Minibinder design against a DUF4920 domain-containing protein

Target, from an Acidobacteriota bacterium (possibly one domain of the protein): MPTRLLLALALALSSLAAEESWTGLLTDAMCARQDQSVHPVSCMIGCAKGGFGLVLENGRFLKFDPAGNEKALAALKATSKEKQVEATVKGSLAGETIAVTALELK

Starting minibinder, 66 residues: GLTEEDIFILLEIAKNAPPEIAETIKTILQDYLKNDGPPELVKYFSPENIEYLFKQFEKEKEKEKQ

Predicted starting complex, target first:
């Protein structure tokens, strides 16, 4: 395969992997449908086996992939916030699941 | 003893169970955490958090009936 064709293919694949960004309330999937204003971080960590996601402003819940769950758990264990943890997540959406590449608490 | 996964399974069952079964699961879980619970789980599943979680489960079940 000529080197120029390989380089062009690599650039095209990079363009197809468009990254998106979401901001919302970080929470555990088990309690995602509950009132987040009273939901403690300690409960989110306790329920980590069910995974995490973002509750968006419009009420939609987007789940994280396994890499995102690891990032979310680490961030929740490190924060001093007790509830209502806002996060910005970067990645790609597949159905209702984000393949997370970056997660940052606000 | 119960693993972290076992406790999560019990919570998931309780979330979807009738109130009588959920109350039984709550009692079993509270007794385990009080007497034999690993420090990491007791840290995140305090008495206040267990009561809170089971209250939330029942609220969600009531909303589904409406």
């Amino acid at each position: 395969m000529p080197t120029r064709l390989l380089l062009a293919l690599a650039l095209a694949l990079s363009s197809l992997a468009a990254e998106e960004s979401w901001t919302g309330l970080l929470t555990d999937a088990m309690c995602a449908r509950q009132d987040q204003s009273v939901h403690p971080v300690s409960c989110m960590i306790g329920c980590a086996k069910g995974g995490f996601g973002l509750v968006l402003e419009n009420g939609r819940f987007l789940k994280f992939d396994p890499a995102g769950n690891e990032k979310a758990l680490a961030a929740l264990k490190a924060t001093s916030k007790e509830k209502q943890v806002e996060a910005t997540v970067k990645g790609s959406l597949a159905g209702e699941t984000i393949a997370v590449t970056a997660l940052e608490l606000k | 003893g119960l693993t972290e996964e076992d406790i999560f399974i019990l919570l998931e069952i309780a979330k979807n169970a009738p109130p009588e079964i959920a109350e039984t699961i709550k009692t079993i879980l509270q007794d385990y955490l009080k007497n034999d619970g690993p420090p990491e789980l007791v840290k995140y599943f305090s008495p206040e958090n267990i009561e809170y979680l089971f209250k939330q489960f029942e609220k969600e079940k009531e909303k589904e009936k409406q």

The target site combines loop residues M30, C31, R33, Q34, D35, V38, H39 and P40 with helical residues S42, C43, I45, G46, C47, K49, G50 and K77. The binder faces it with helices 1, 3 and 4 and a loop. All structures and binding effects here are computed, not measured. Each round alters the binder and is compared with the parent sequence, the best design up to that point.

Round 1. The replacements are Y to W at position 52 and Q to W at position 56. Y52 lies against target V38, H39, P40 and C43 and hydrogen-bonds to H39, while Q56, also in helix 4, touches target Q34. The modelled interaction gets much weaker, and the binder cannot be placed reliably. One or both indole rings may be too bulky for this loop.

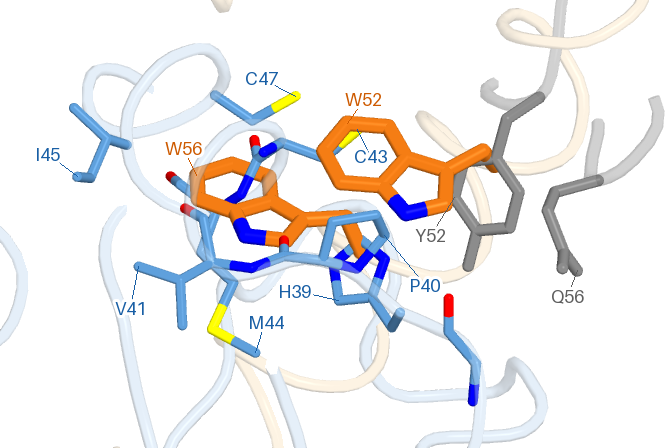
Y to W at 52 and Q to W at 56, overlaid on the parent's pose near target V38, H39, P40 and C43, with old side chains gray, new ones orange and target residues blue. In every panel, a dashed line is a polar contact in that particular model; some don't hold up in repeat predictions, and the text doesn't count them.

Round 2. Y to E at position 44 comes with Q to F at position 56. Y44, in helix 3, rests on target S42 and I45, and Q56 meets target Q34. The result is a much weaker modelled interaction with an uncertain binding mode. A carboxylate probably covers I45 poorly, though F56 could also be responsible.

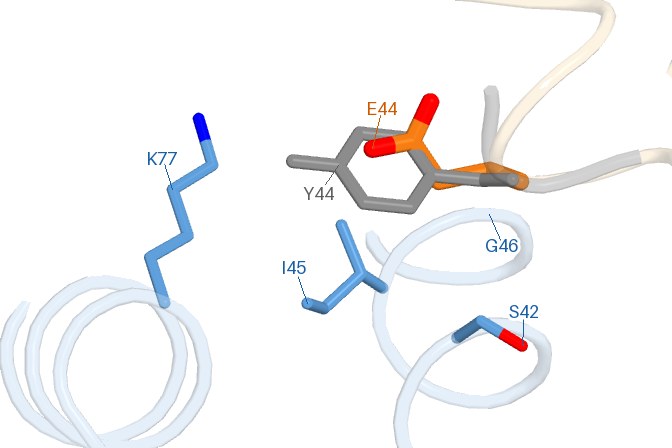
Y to E at 44, with target S42, I45, G46 and K77.

Round 3. N to Y at position 49 replaces a helix 4 residue that hydrogen-bonds to target S42 and touches C43. This alone makes the modelled interaction much weaker, leaving no dependable pose. A large ring probably cannot fit where the short amide makes its bond.

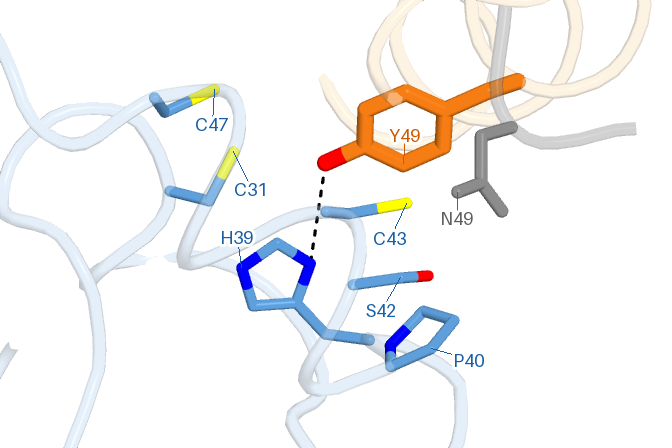
N to Y at 49, with target H39, P40, S42 and C43.

Round 4. E to Q at position 60 neutralizes a helix 4 residue that forms a salt bridge with target R33. The modelled interaction gets stronger, and this becomes the parent sequence. Q60 only grazes R33, which in this design pairs with binder E64. One acidic partner may suit the arginine better than neighbouring ones, but the contacts do not establish the cause.

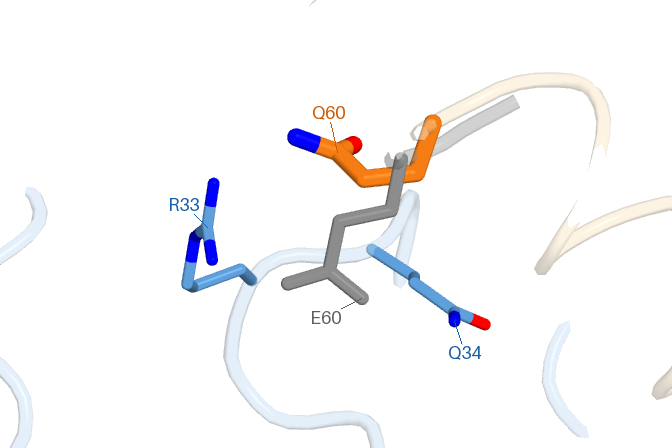
E to Q at 60, with target R33 and Q34.

Round 5. K to L at position 15 accompanies Q to P at position 56. K15, in helix 1, touches target M30 and hydrogen-bonds to its backbone, while Q56 touches target Q34. Together they greatly weaken the modelled interaction. L15 reaches M30 without the bond, and P56 has no lasting contact. Binder Y52 trades its bond to target H39 for one to the D35 backbone, and binder F57 leaves M30, suggesting that proline distorts helix 4.

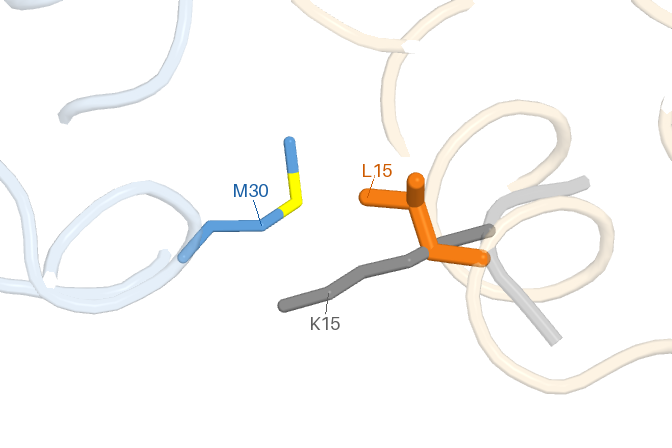
K to L at 15, with target M30.

Round 6. The replacements are Q to A at position 60 and E to A at position 64. Q60 brushes target R33, and E64 forms a salt bridge with it. The modelled interaction weakens sharply. Neither alanine engages the target and the binder shifts, so an acidic partner for R33 may help anchor the end of helix 4.

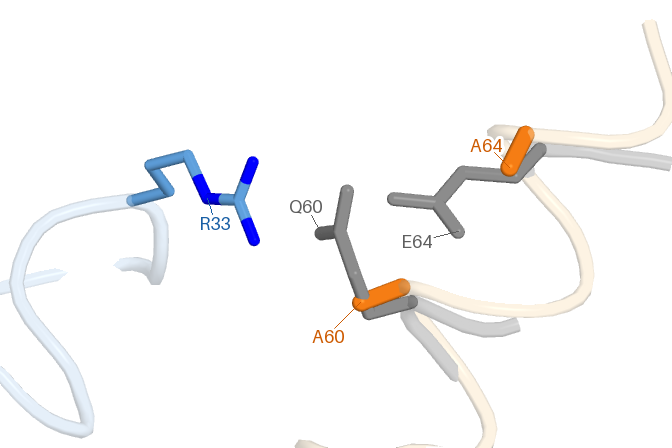
Q to A at 60 and E to A at 64, with target R33.

Round 7. L to V at position 11 is paired with Q to K at position 60. In the parent sequence, L11 of helix 1 lightly touches target M30 and C47, and Q60 grazes target R33. A much weaker modelled interaction follows. V11 just reaches M30, K60 stays near R33, and binder E64 loses its salt bridge. Lysine may repel R33 or compete for E64, and the shorter valine may also contribute.

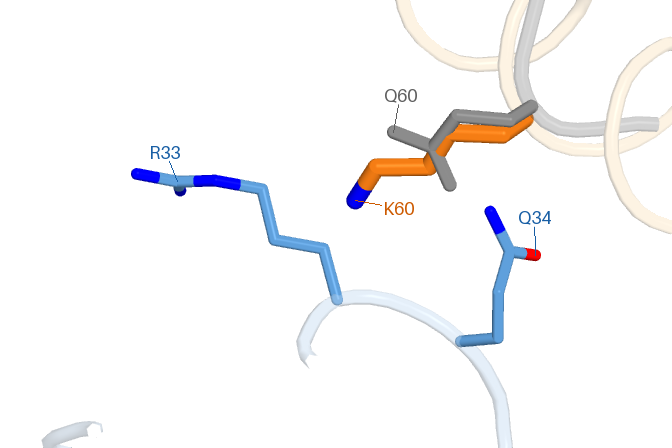
Q to K at 60, with target R33 and Q34.

Round 8. F to Q at position 45 comes with F to I at position 57. F45, in a loop, lies over target G46, and F57, in helix 4, rests against target M30. The modelled interaction is far weaker, with no trustworthy placement. Flat rings probably cover the exposed glycine and the methionine better, although the two effects cannot be separated.

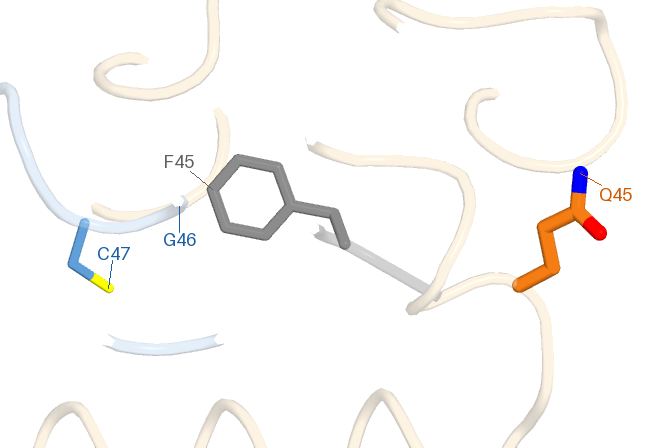
F to Q at 45, overlaid on the parent's pose, with target G46 and C47.

Round 9. The replacements are E to D at position 5 and Y to F at position 52. E5, in helix 1, skims target K49, while Y52 sits against the target loop and hydrogen-bonds to H39. The modelled interaction gets much weaker. D5 gains a salt bridge with K49, and F52 keeps the ring's packing but loses the hydrogen bond. That loss is the likelier cause, though it is not tested alone.

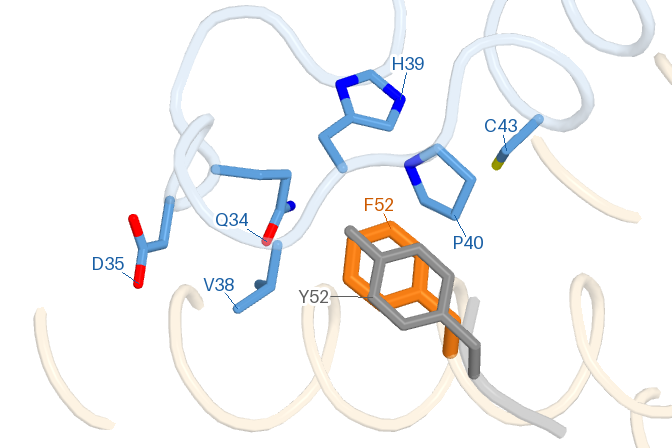
Y to F at 52, with target V38, H39, P40 and C43.

Round 10. K to S at position 15 shortens the side chain that touches target M30 and bonds to its backbone. The modelled interaction becomes far weaker and the pose unreliable. Serine is probably too short to make the bond, which the leucine of round 5 also lacks.

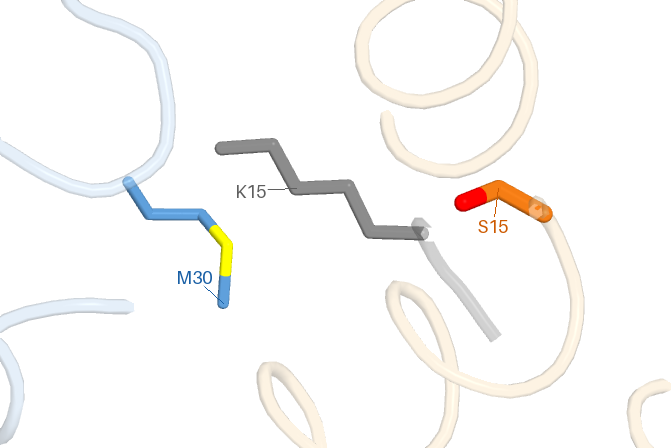
K to S at 15, overlaid on the parent's pose, with target M30.

Round 11. E to D at position 12 trims a helix 1 residue lying against target M30. The modelled interaction is essentially unchanged, and the parent sequence stays. D12 makes only faint contact with M30, so close packing here seems to matter little.

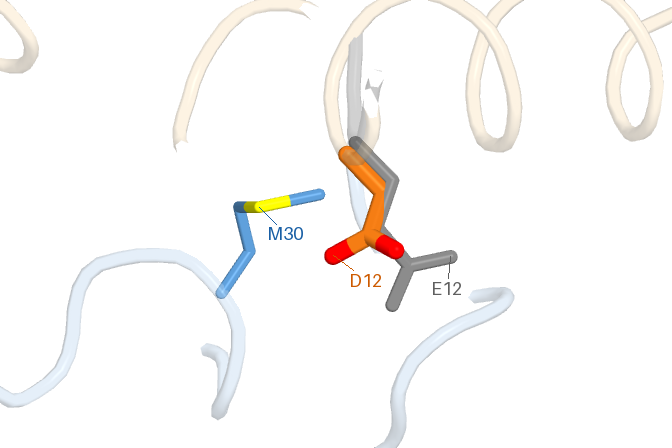
E to D at 12, with target M30.

Round 12. F to Y at position 8 accompanies F to Q at position 54. F8, in helix 1, nestles among target M30, C47, K49 and G50, while F54, in helix 4, makes no lasting target contact. The pair leaves the modelled interaction much weaker and the binder's placement in doubt. The hydroxyl may not fit around position 8, or Q54 may loosen the binder's own fold.

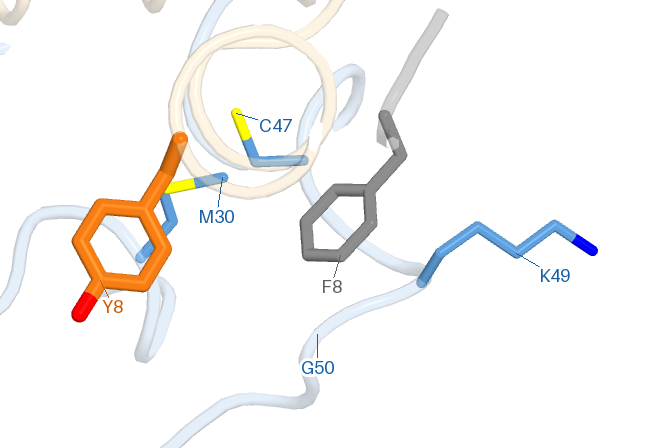
F to Y at 8, overlaid on the parent's pose, with target M30, C47, K49 and G50.

Round 13. F to Y at position 45 adds a hydroxyl to the ring over target G46. The modelled interaction gets weaker. Y45 keeps the contact and gains a hydrogen bond to the G46 backbone. That bond may not repay the cost of taking a polar group out of water.

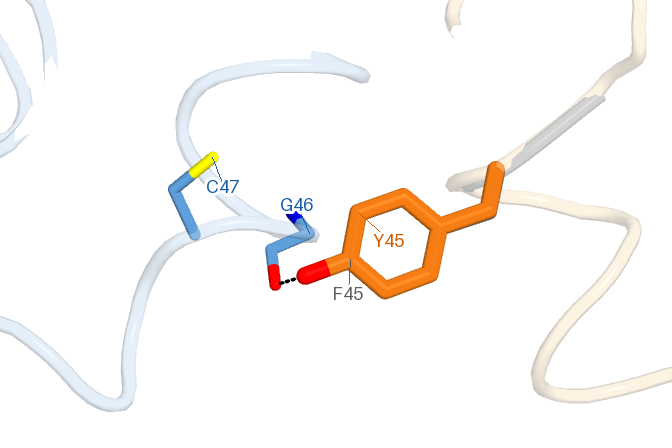
F to Y at 45, with target G46 and C47.

Round 14. Y to H at position 52 comes with K to A at position 65. Y52 contacts target V38, H39, P40 and C43, whereas K65, late in helix 4, has no steady partner on the target. The modelled interaction strengthens, and both replacements enter the parent sequence. H52 keeps the hydrogen bond to H39 and lies against V38, P40 and C43, while binder L53 now reaches target C47. A smaller ring may let the helix settle closer, but A65 could contribute indirectly.

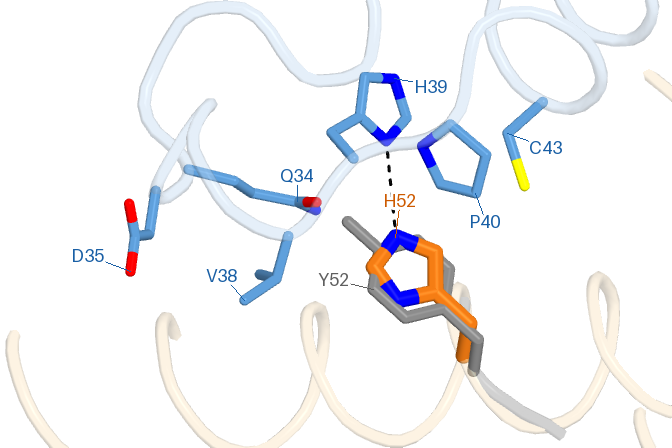
Y to H at 52, with target V38, H39, P40 and C43.

Round 15. The replacements are L to I at position 11 and N to W at position 49. L11 grazes target M30 and C47, and N49 bonds to target S42 beside C43. The modelled interaction is much weaker, and no credible pose emerges. As in round 3, a large ring at 49 probably does not fit, while the effect of I11 remains unknown.

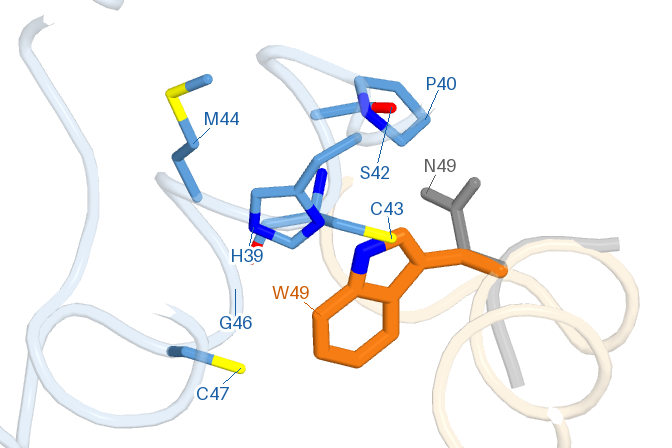
N to W at 49, overlaid on the parent's pose, with target P40, S42, C43 and G46.

Round 16. I to K at position 9 is combined with H to Y at position 52. I9, in helix 1, has no lasting target contact, and H52 bonds to target H39. The modelled interaction holds about level, so neither is kept. K9 does not engage the target, Y52 keeps the bond, and binder L53 loses target C47. Either ring appears workable, which cautions against crediting histidine alone in round 14.

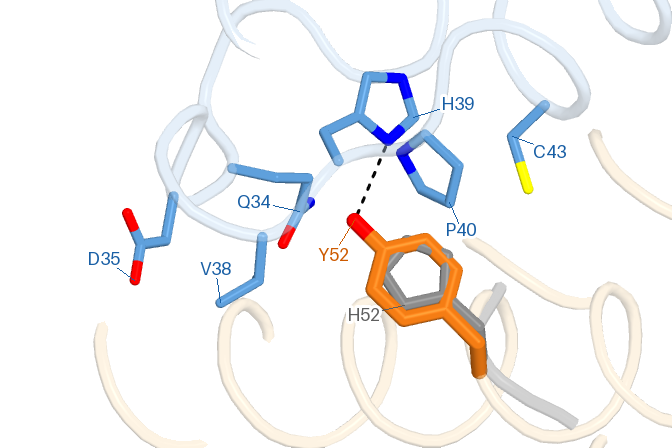
H to Y at 52, with target V38, H39, P40 and C43.

Round 17. Y to F at position 44 accompanies L to I at position 53. Y44 rests on target S42 and I45, and L53, in helix 4, on target C43 and C47. These replacements greatly weaken the modelled interaction. F44 adds contact with G46, but I53 and binder F8 both lose C47, and the salt bridge from binder E64 to target R33 disappears. The binder may be seated differently, through either replacement.

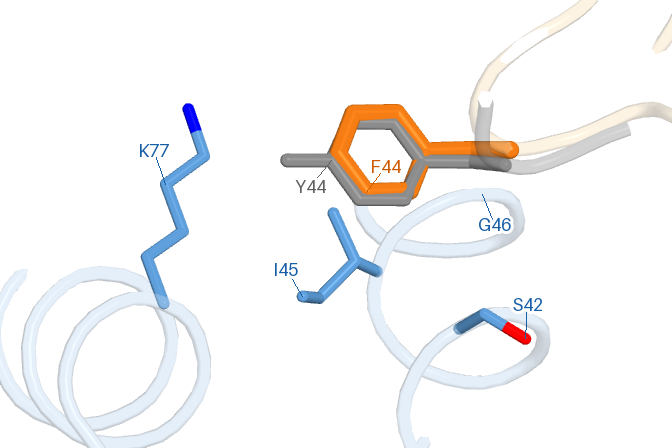
Y to F at 44, with target S42, I45, G46 and K77.

Round 18. I to D at position 9 comes with Q to L at position 30, in helix 2. Neither old residue steadily touches the target. The modelled interaction gets stronger, and both are carried forward. D9 forms a salt bridge with target K49, L30 makes no lasting contact, and binder L11 settles against target M30 as binder L53 leaves C47. The new charge pair is a plausible cause, though L30 may help the fold.

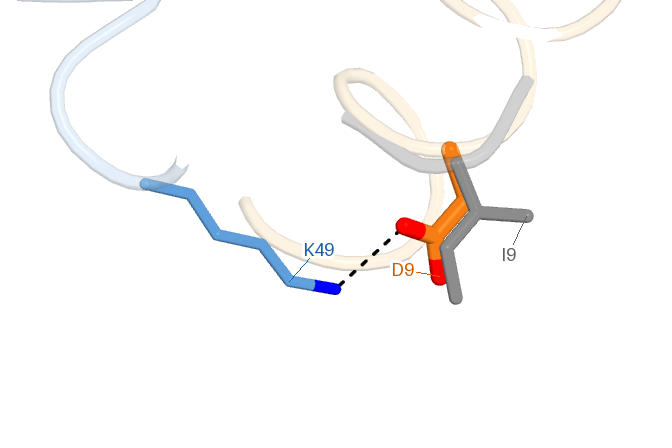
I to D at 9, with target K49.

Round 19. K to Q at position 43 neutralizes a helix 3 residue that brushes target S42. There is little change in the modelled interaction, and the parent sequence stands. Q43 is just as marginal a contact, so charge here seems unimportant.

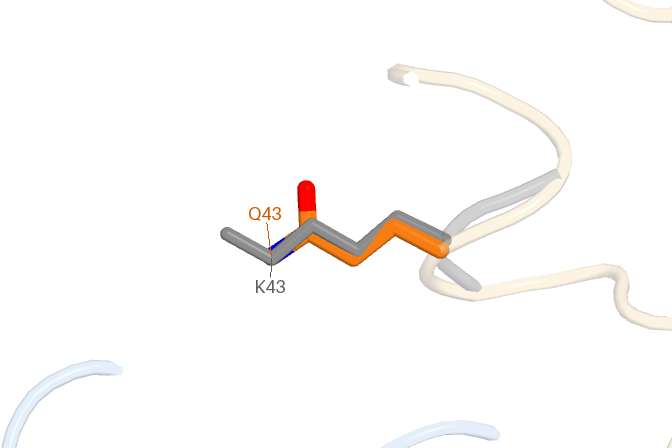
K to Q at 43, with no target residue close enough to be drawn.

The best design, from round 18, carries D9, L30, H52, Q60 and A65. Its modelled interaction is much stronger than that of the starting design, and its interface is confidently predicted.

Final sequence: GLTEEDIFDLLEIAKNAPPEIAETIKTILLDYLKNDGPPELVKYFSPENIEHLFKQFEKQKEKEAQ

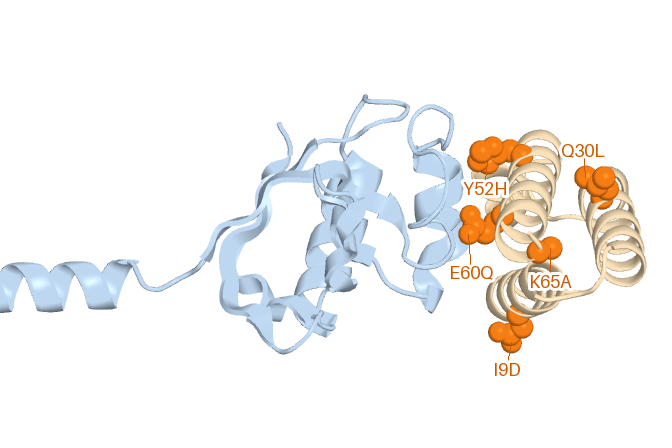
The final complex, with the target pale blue, the binder pale orange and side chains that differ from the start as orange spheres.

The predictions favor nonpolar cover for the middle of the site: binder F8, L11 and F57 around target M30, binder F45 over target G46, and binder L53 on target C43, with binder Y44 on target S42 and I45. They also favor a long hydrogen-bond donor at binder position 15 for the target M30 backbone, a small amide at 49 for target S42, and a hydrogen-bonding ring, H or Y, at 52 for target H39. At the edges, they favor acids at binder positions 9 and 64 for target K49 and R33, with neutral Q at 60. Binder positions 12 and 43 tolerate the conservative replacements tried.

The clearest things to avoid, by these predictions, are a bulky ring at binder position 49, a short side chain at 15 and an added hydroxyl at 45. Paired replacements also argue, less directly, against proline or large rings at 56, lysine at 60, loss of the acid at 64, and β-branched residues at 11, 53 and 57.